# Designing a minibinder against a YbjN domain-containing protein

The target is a YbjN domain-containing protein from an Actinomycetales bacterium.

Target sequence: MLAQPVTPLTPSRLLTALGVLAPEVHSSPQGNHLIEIDGELVRIEHRPDRPFALTASTRWRRRLPVDHSSAVREFADESNRDLPPTRTSISVTDSGHLEVQVSLTHLVIGGVSDNQLAGWIGRGTNALLTQLGRLDRRFPEPAPLEDT

Starting binder: MSRIEELKEKVEELEKGISFGLFQDINDEFGEEFPLEAVKIFNRWQDAPLSEAKELVREFIKVMKKFIEEELKKQ

All structures and binding effects here are model predictions, and experiments might show something different.

## 1. D25->A

Q: The starting binder is the first template, or best design so far. Its D25, in helix 2, forms a salt bridge with target R87. Does D25->A improve predicted recognition?

A: No, it is essentially unaffected, and the template stays. Alanine only grazes R87, so the salt bridge seems dispensable.

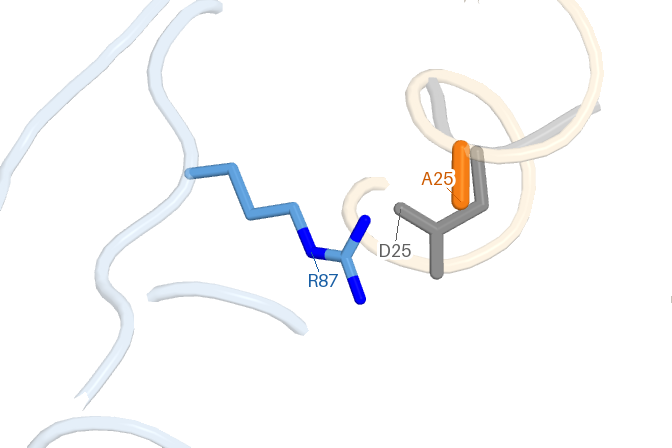
D25->A beside target R87, with the old side chain gray, the new one orange and the target blue. Only one of the repeated predictions is pictured each time, with dashes for its possible hydrogen bonds; the text counts only contacts that most of the models share.

## 2. L50->Y

Q: Binder L50, in helix 4, rests against target P84. True or false: L50->Y changes predicted binding very little.

A: False; it deteriorates, and leucine stays. Tyrosine touches both target L83 and P84, but its bulky ring may fit this loop less comfortably.

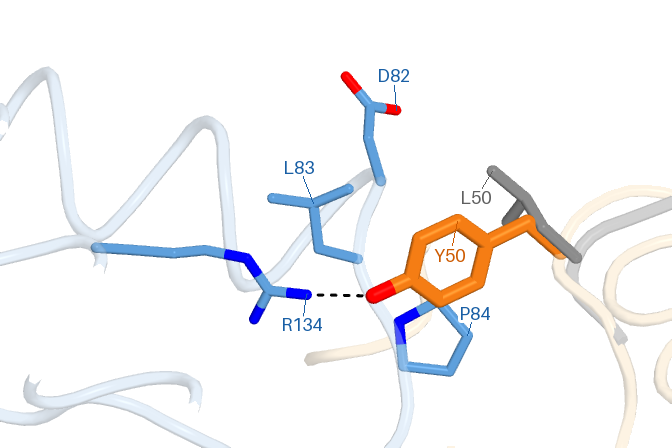
L50->Y with target D82, L83, P84 and R134.

## 3. V39->I

Q: Binder V39, in helix 3, contacts target L107 and I109. Is the V39->I variant predicted to bind more strongly than the template?

A: No, more weakly, so valine stays. Isoleucine touches the same residues, leaving the loss unexplained, though space may be tight.

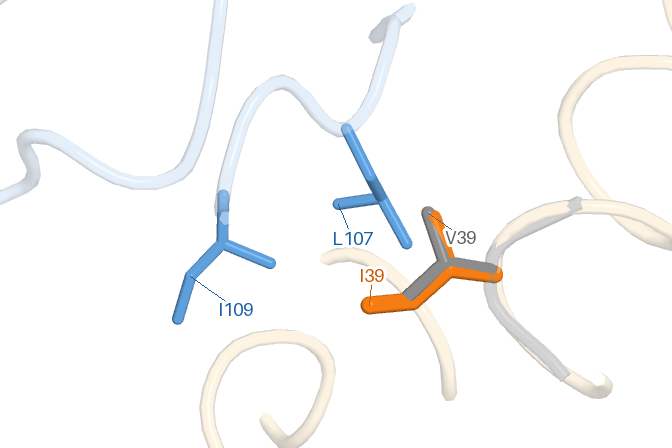
V39->I with target L107 and I109.

## 4. N43->Q

Q: Binder N43, in helix 3, lies against target H106 and hydrogen-bonds to it and to the L107 backbone. How does the N43->Q variant bind in the model?

A: Far more weakly than the template, and it is dropped. It cannot be placed reliably on the target. Glutamine keeps the amide, but its extra length probably misaligns the hydrogen bonds.

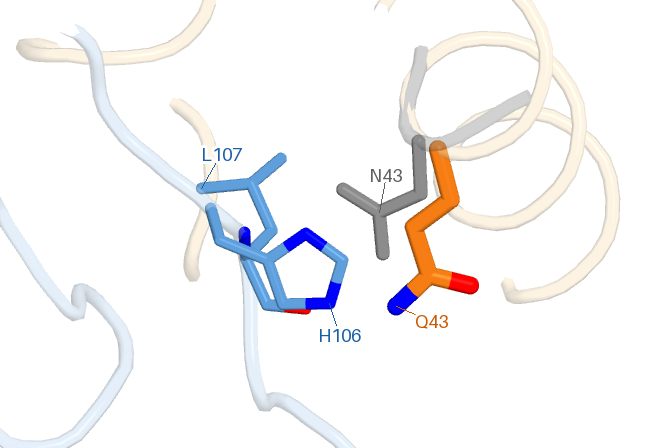
N43->Q laid onto the earlier design's pose, with target H106 and L107.

## 5. F20->W and F42->M

Q: Binder F20, in helix 2, nestles against target R81 through P84, with a backbone hydrogen bond to R81. Binder F42, in helix 3, contacts target L107. Say we make F20->W and F42->M: gain, loss or no real change?

A: A large predicted loss, so both phenylalanines stay. The binding mode becomes uncertain. Tryptophan may be too large, or methionine a poor substitute for a flat ring; either could be responsible.

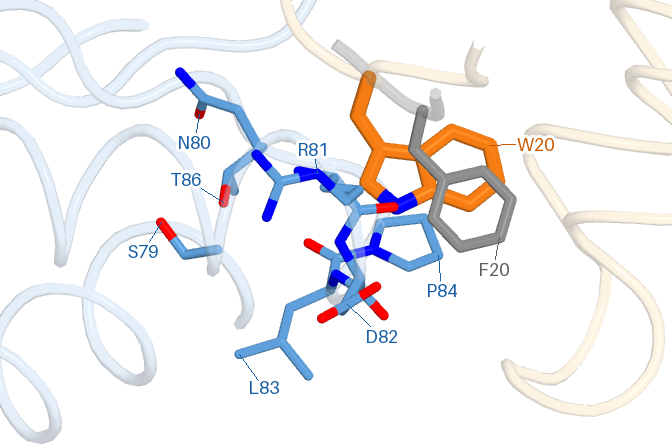
F20->W with target S79 through P84 and T86.

## 6. N43->H

Q: Binder N43 hydrogen-bonds to target H106 and the L107 backbone. Does N43->H improve predicted recognition?

A: No, it worsens sharply, and asparagine stays. Again no dependable pose emerges. Histidine and glutamine can both hydrogen-bond, so this site seems to need asparagine's particular size and geometry.

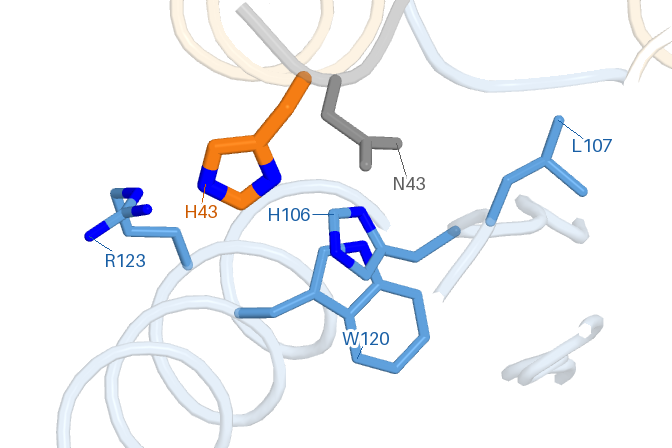
N43->H with target H106, L107, W120 and R123.

## 7. D28->Y and G31->I

Q: In helix 2, binder D28 forms a salt bridge with target R87 and hydrogen-bonds to T105 and, through its own backbone, R50. Binder G31 skims target F52, L107 and I109. True or false: D28->Y with G31->I changes predicted binding very little.

A: False; it deteriorates severely, and neither is kept. The model cannot settle on a complex. Lost charge at 28 or added bulk at either position could be the cause.

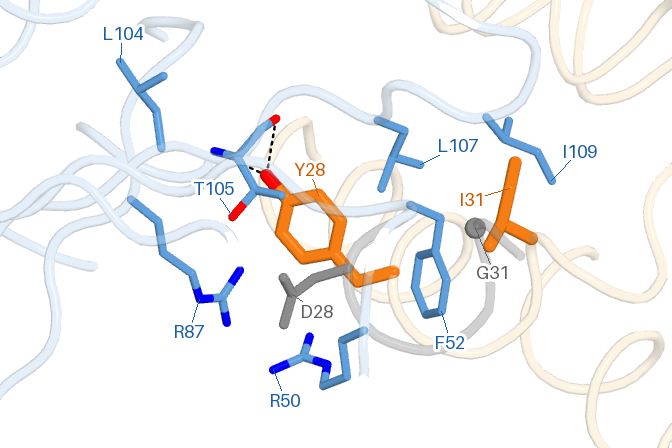
D28->Y and G31->I with target R50, F52, R87, T105, L107 and I109.

## 8. D28->E and E32->D

Q: Binder D28 engages target R50, R87 and T105, while binder E32, also in helix 2, leans on target F52. Is the variant with D28->E and E32->D a stronger predicted binder?

A: Yes, stronger, and it becomes the template. E28 gives up the R87 salt bridge but keeps its hydrogen bonds and now lies against T105, while D32 still touches F52. Glutamate's reach may help, though this variant cannot separate the two mutations.

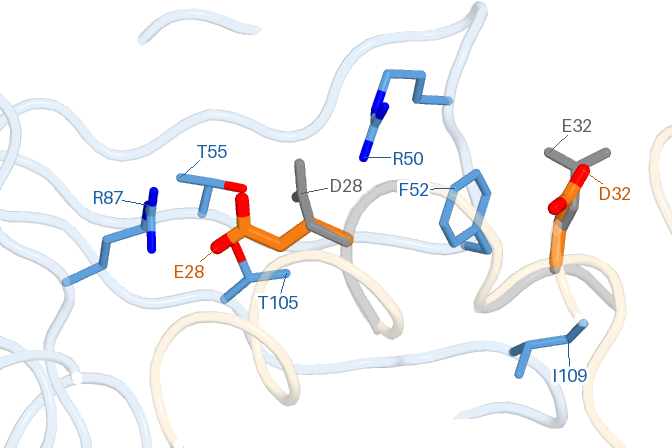
D28->E and E32->D with target R50, F52, R87 and T105.

## 9. A53->H

Q: Binder A53, in helix 4, just brushes target P84. How does the A53->H variant bind in the model?

A: Much more weakly than the template, so alanine stays. Histidine presses against P84, while binder F20 and Q24 lose their hydrogen bonds to the backbone of target R81 and T86. The ring probably nudges the binder off this stretch.

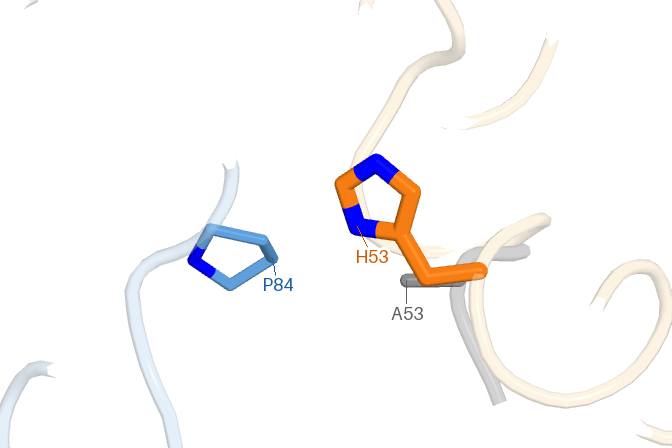
A53->H with target P84.

## 10. Q46->R

Q: Binder Q46, in helix 3, touches target P85 and hydrogen-bonds to H106, W120 and the T105 backbone. Say we introduce Q46->R: gain, loss or no real change?

A: A predicted loss, so glutamine stays. Arginine holds on to P85 and T105 but loses the H106 and W120 bonds, perhaps because its side chain cannot accept hydrogen bonds as an amide can.

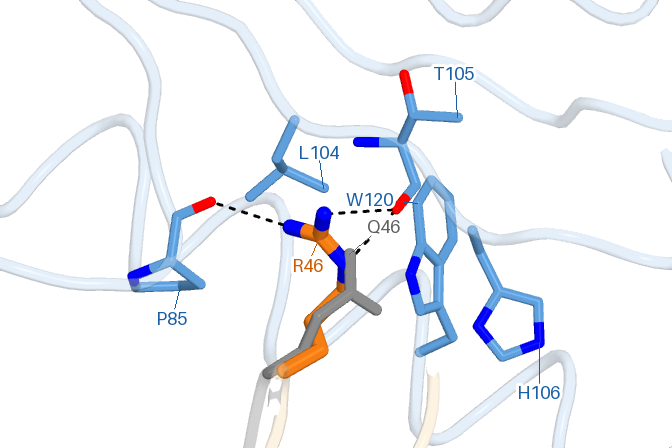
Q46->R with target P85, T105, H106 and W120.

## 11. Q24->H

Q: Binder Q24, in helix 2, hydrogen-bonds to the backbone of target T86. Does Q24->H improve predicted recognition?

A: Yes, and this variant is the new template. Histidine trades that bond for contact with target R87, against which binder D25 now also rests, while binder E28 lets go of target T105. A flat ring alongside arginine may outweigh the lost bonds.

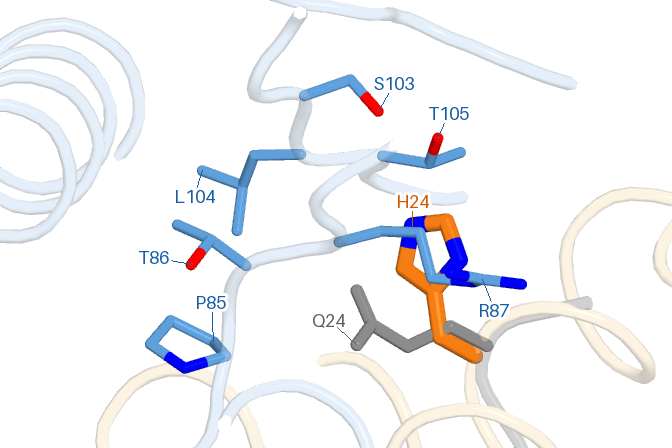
Q24->H with target T86, R87, L104 and T105.

## 12. D32->E

Q: Binder D32 touches target F52. True or false: reverting it with D32->E changes predicted binding very little.

A: True, and the template is unchanged. Glutamate still meets F52, although binder V39 loses contact with target I109. Either acid serves here, hinting that D28->E drove the gain in variant 8.

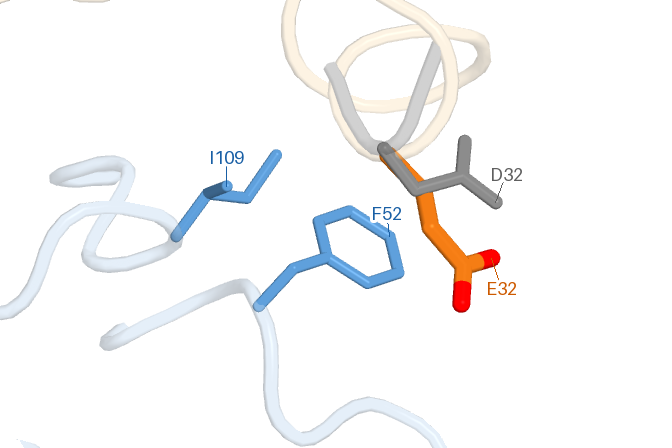
D32->E with target F52 and I109.

## 13. S19->G and D47->N

Q: Binder S19, in a loop, lightly touches target N80 and R81. Binder D47, in helix 3, lies against target R123 and forms a salt bridge with it. Is the variant with S19->G and D47->N a stronger predicted binder?

A: No, weaker, and it is set aside. G19 makes the same faint contacts, and N47 still touches R123 but with a hydrogen bond replacing the salt bridge. Lost charge is a plausible cause, but so is a looser loop.

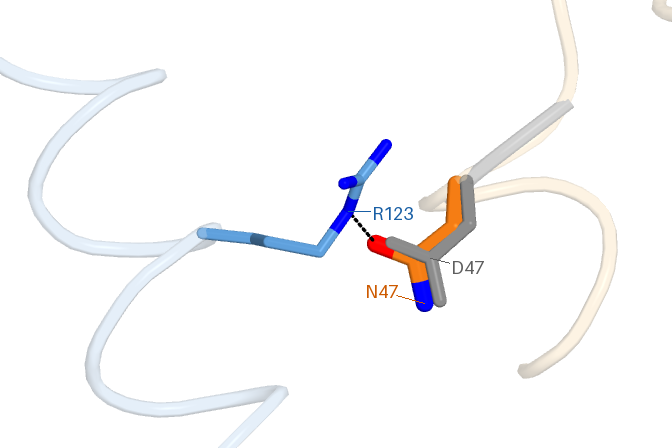
D47->N with target R123.

## 14. D32->N

Q: Binder D32 sits against target F52. How does the D32->N variant bind in the model?

A: More weakly than the template, so aspartate stays. Asparagine keeps the F52 contact, and target T105 even gains a hydrogen bond from binder E28 and contact with binder F42. These contacts do not explain the loss; the missing charge might.

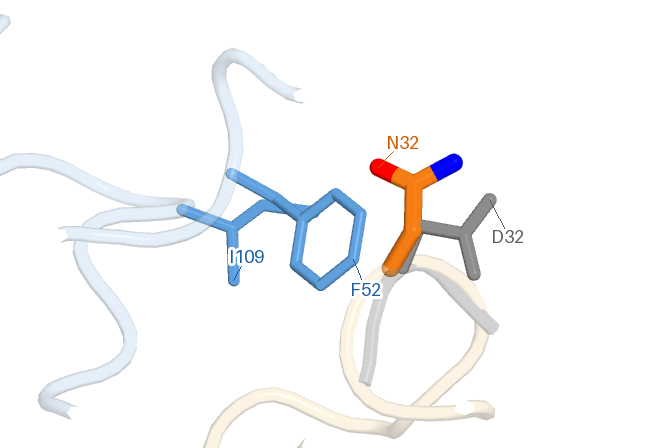
D32->N with target F52 and I109.

## 15. D32->M

Q: Say we make D32->M, putting a hydrophobic residue where the binder's aspartate meets target F52. Gain, loss or no real change?

A: A predicted loss, and it is not kept. Methionine touches F52, and binder E28 regains its bond to target T105. Since both acids outperform both neutral residues, negative charge seems to matter, although position 32 shows no salt bridge.

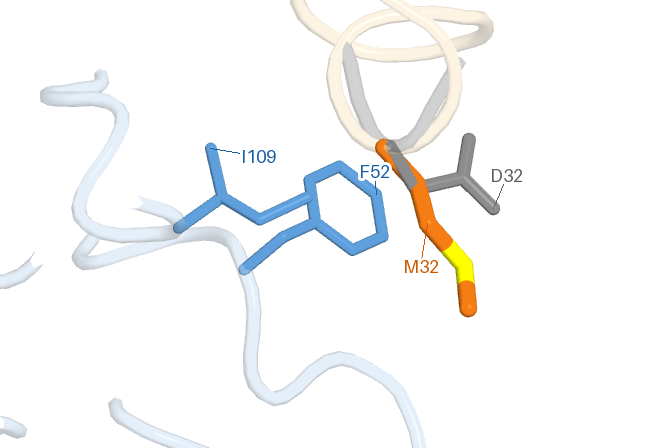
D32->M with target F52 and I109.

## 16. N27->A

Q: Binder N27, in helix 2, rests on target L107. Does N27->A improve predicted recognition?

A: Yes, and the variant takes over as template. Alanine hardly reaches target F52 and L107, but binder E28 gains a salt bridge with target R50 and recovers its hydrogen bond and close contact with T105. Removing a polar group from a hydrophobic patch may let the helix settle better.

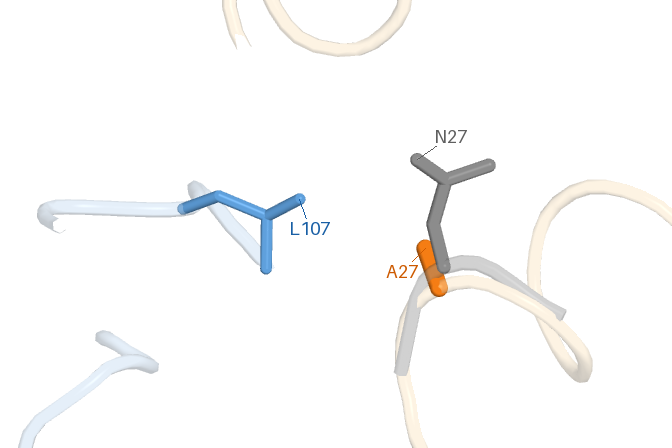
N27->A with target L107.

## 17. G21->A

Q: Binder G21, in helix 2, shares a backbone hydrogen bond with target N80. True or false: G21->A changes predicted binding very little.

A: True, so the template stands. Alanine keeps the bond and touches target N80 and R87. Binder N43 and Q46 gain contact with target W120 and H106, respectively, but N43 loses its H106 hydrogen bond and binder D25 eases off R87. These shifts may cancel out.

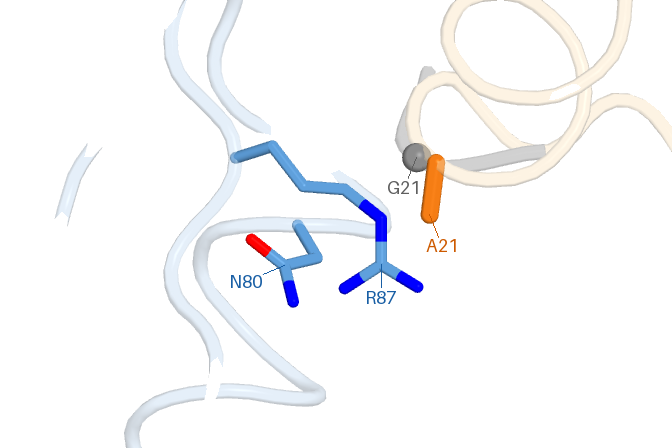
G21->A with target N80 and R87.

## 18. V39->W

Q: In the current template, binder V39 contacts target L107. Is the V39->W variant a stronger predicted binder?

A: No, weaker, and valine stays. Tryptophan spreads across target L107, I109 and G110, yet broader contact does not help. Together with V39->I, this suggests little room for anything larger than valine.

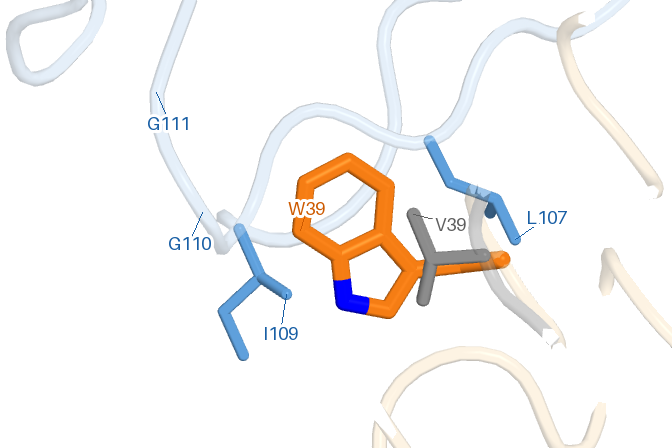
V39->W with target L107, I109, G110 and G111.

## 19. D25->T

Q: Binder D25 rests against target R87 and forms a salt bridge with it. How does the D25->T variant bind in the model?

A: About as well as the template, which is retained. Threonine scarcely meets R87, but binder E28 switches its salt bridge from target R50 to R87, and binder F20 gains a backbone bond with target N80. As with alanine, the charge at 25 appears optional.

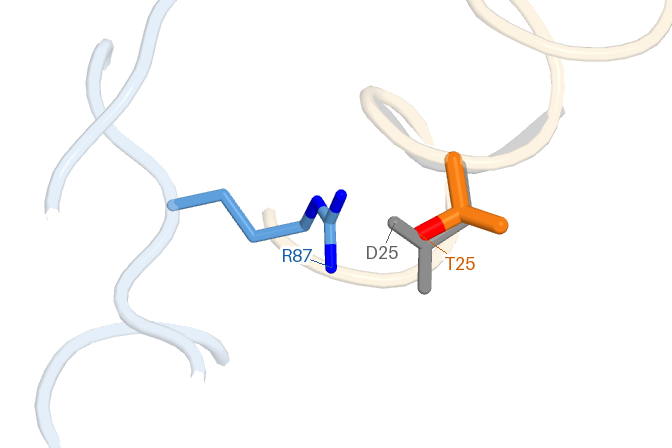
D25->T with target R87.

## What the predictions favor

The best design is variant 16, carrying Q24->H, N27->A, D28->E and E32->D. It is predicted to bind far better than the starting binder, with a confidently modelled interface.

Final binder: MSRIEELKEKVEELEKGISFGLFHDIAEEFGDEFPLEAVKIFNRWQDAPLSEAKELVREFIKVMKKFIEEELKKQ

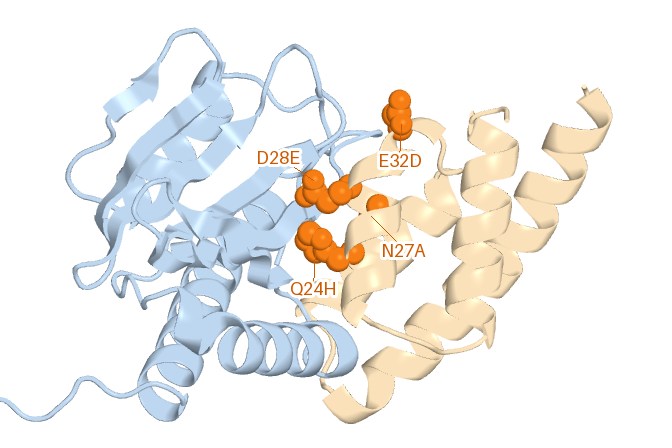
The final complex, with the target pale blue, the binder pale orange and the side chains that differ from the start as orange spheres.

The predictions favor precisely sized amides in binder helix 3: N43 for target H106 and the L107 backbone, and Q46 for H106 and the T105 backbone. Hydrophobic contacts surround them, with binder F20, W45 and L50 around target P84, and binder F34, V39 and F42 around target L107. Of these, F34 and W45 are untested, and F20 and F42 are changed only together.

In helix 2, the model prefers histidine at 24 against target R87 and L104, a small alanine at 27, glutamate at 28 for target R50 and T105, and either acid at 32. Binder D47 pairs with target R123 and seems worth keeping, though its role is not isolated. Position 21 tolerates alanine, and 25 accepts alanine or threonine.

The changes to avoid are replacing the amides at 43 and 46, neutralizing 32, and adding bulk at 39, 50 or 53, where touching as much of the target or more still weakens predicted binding.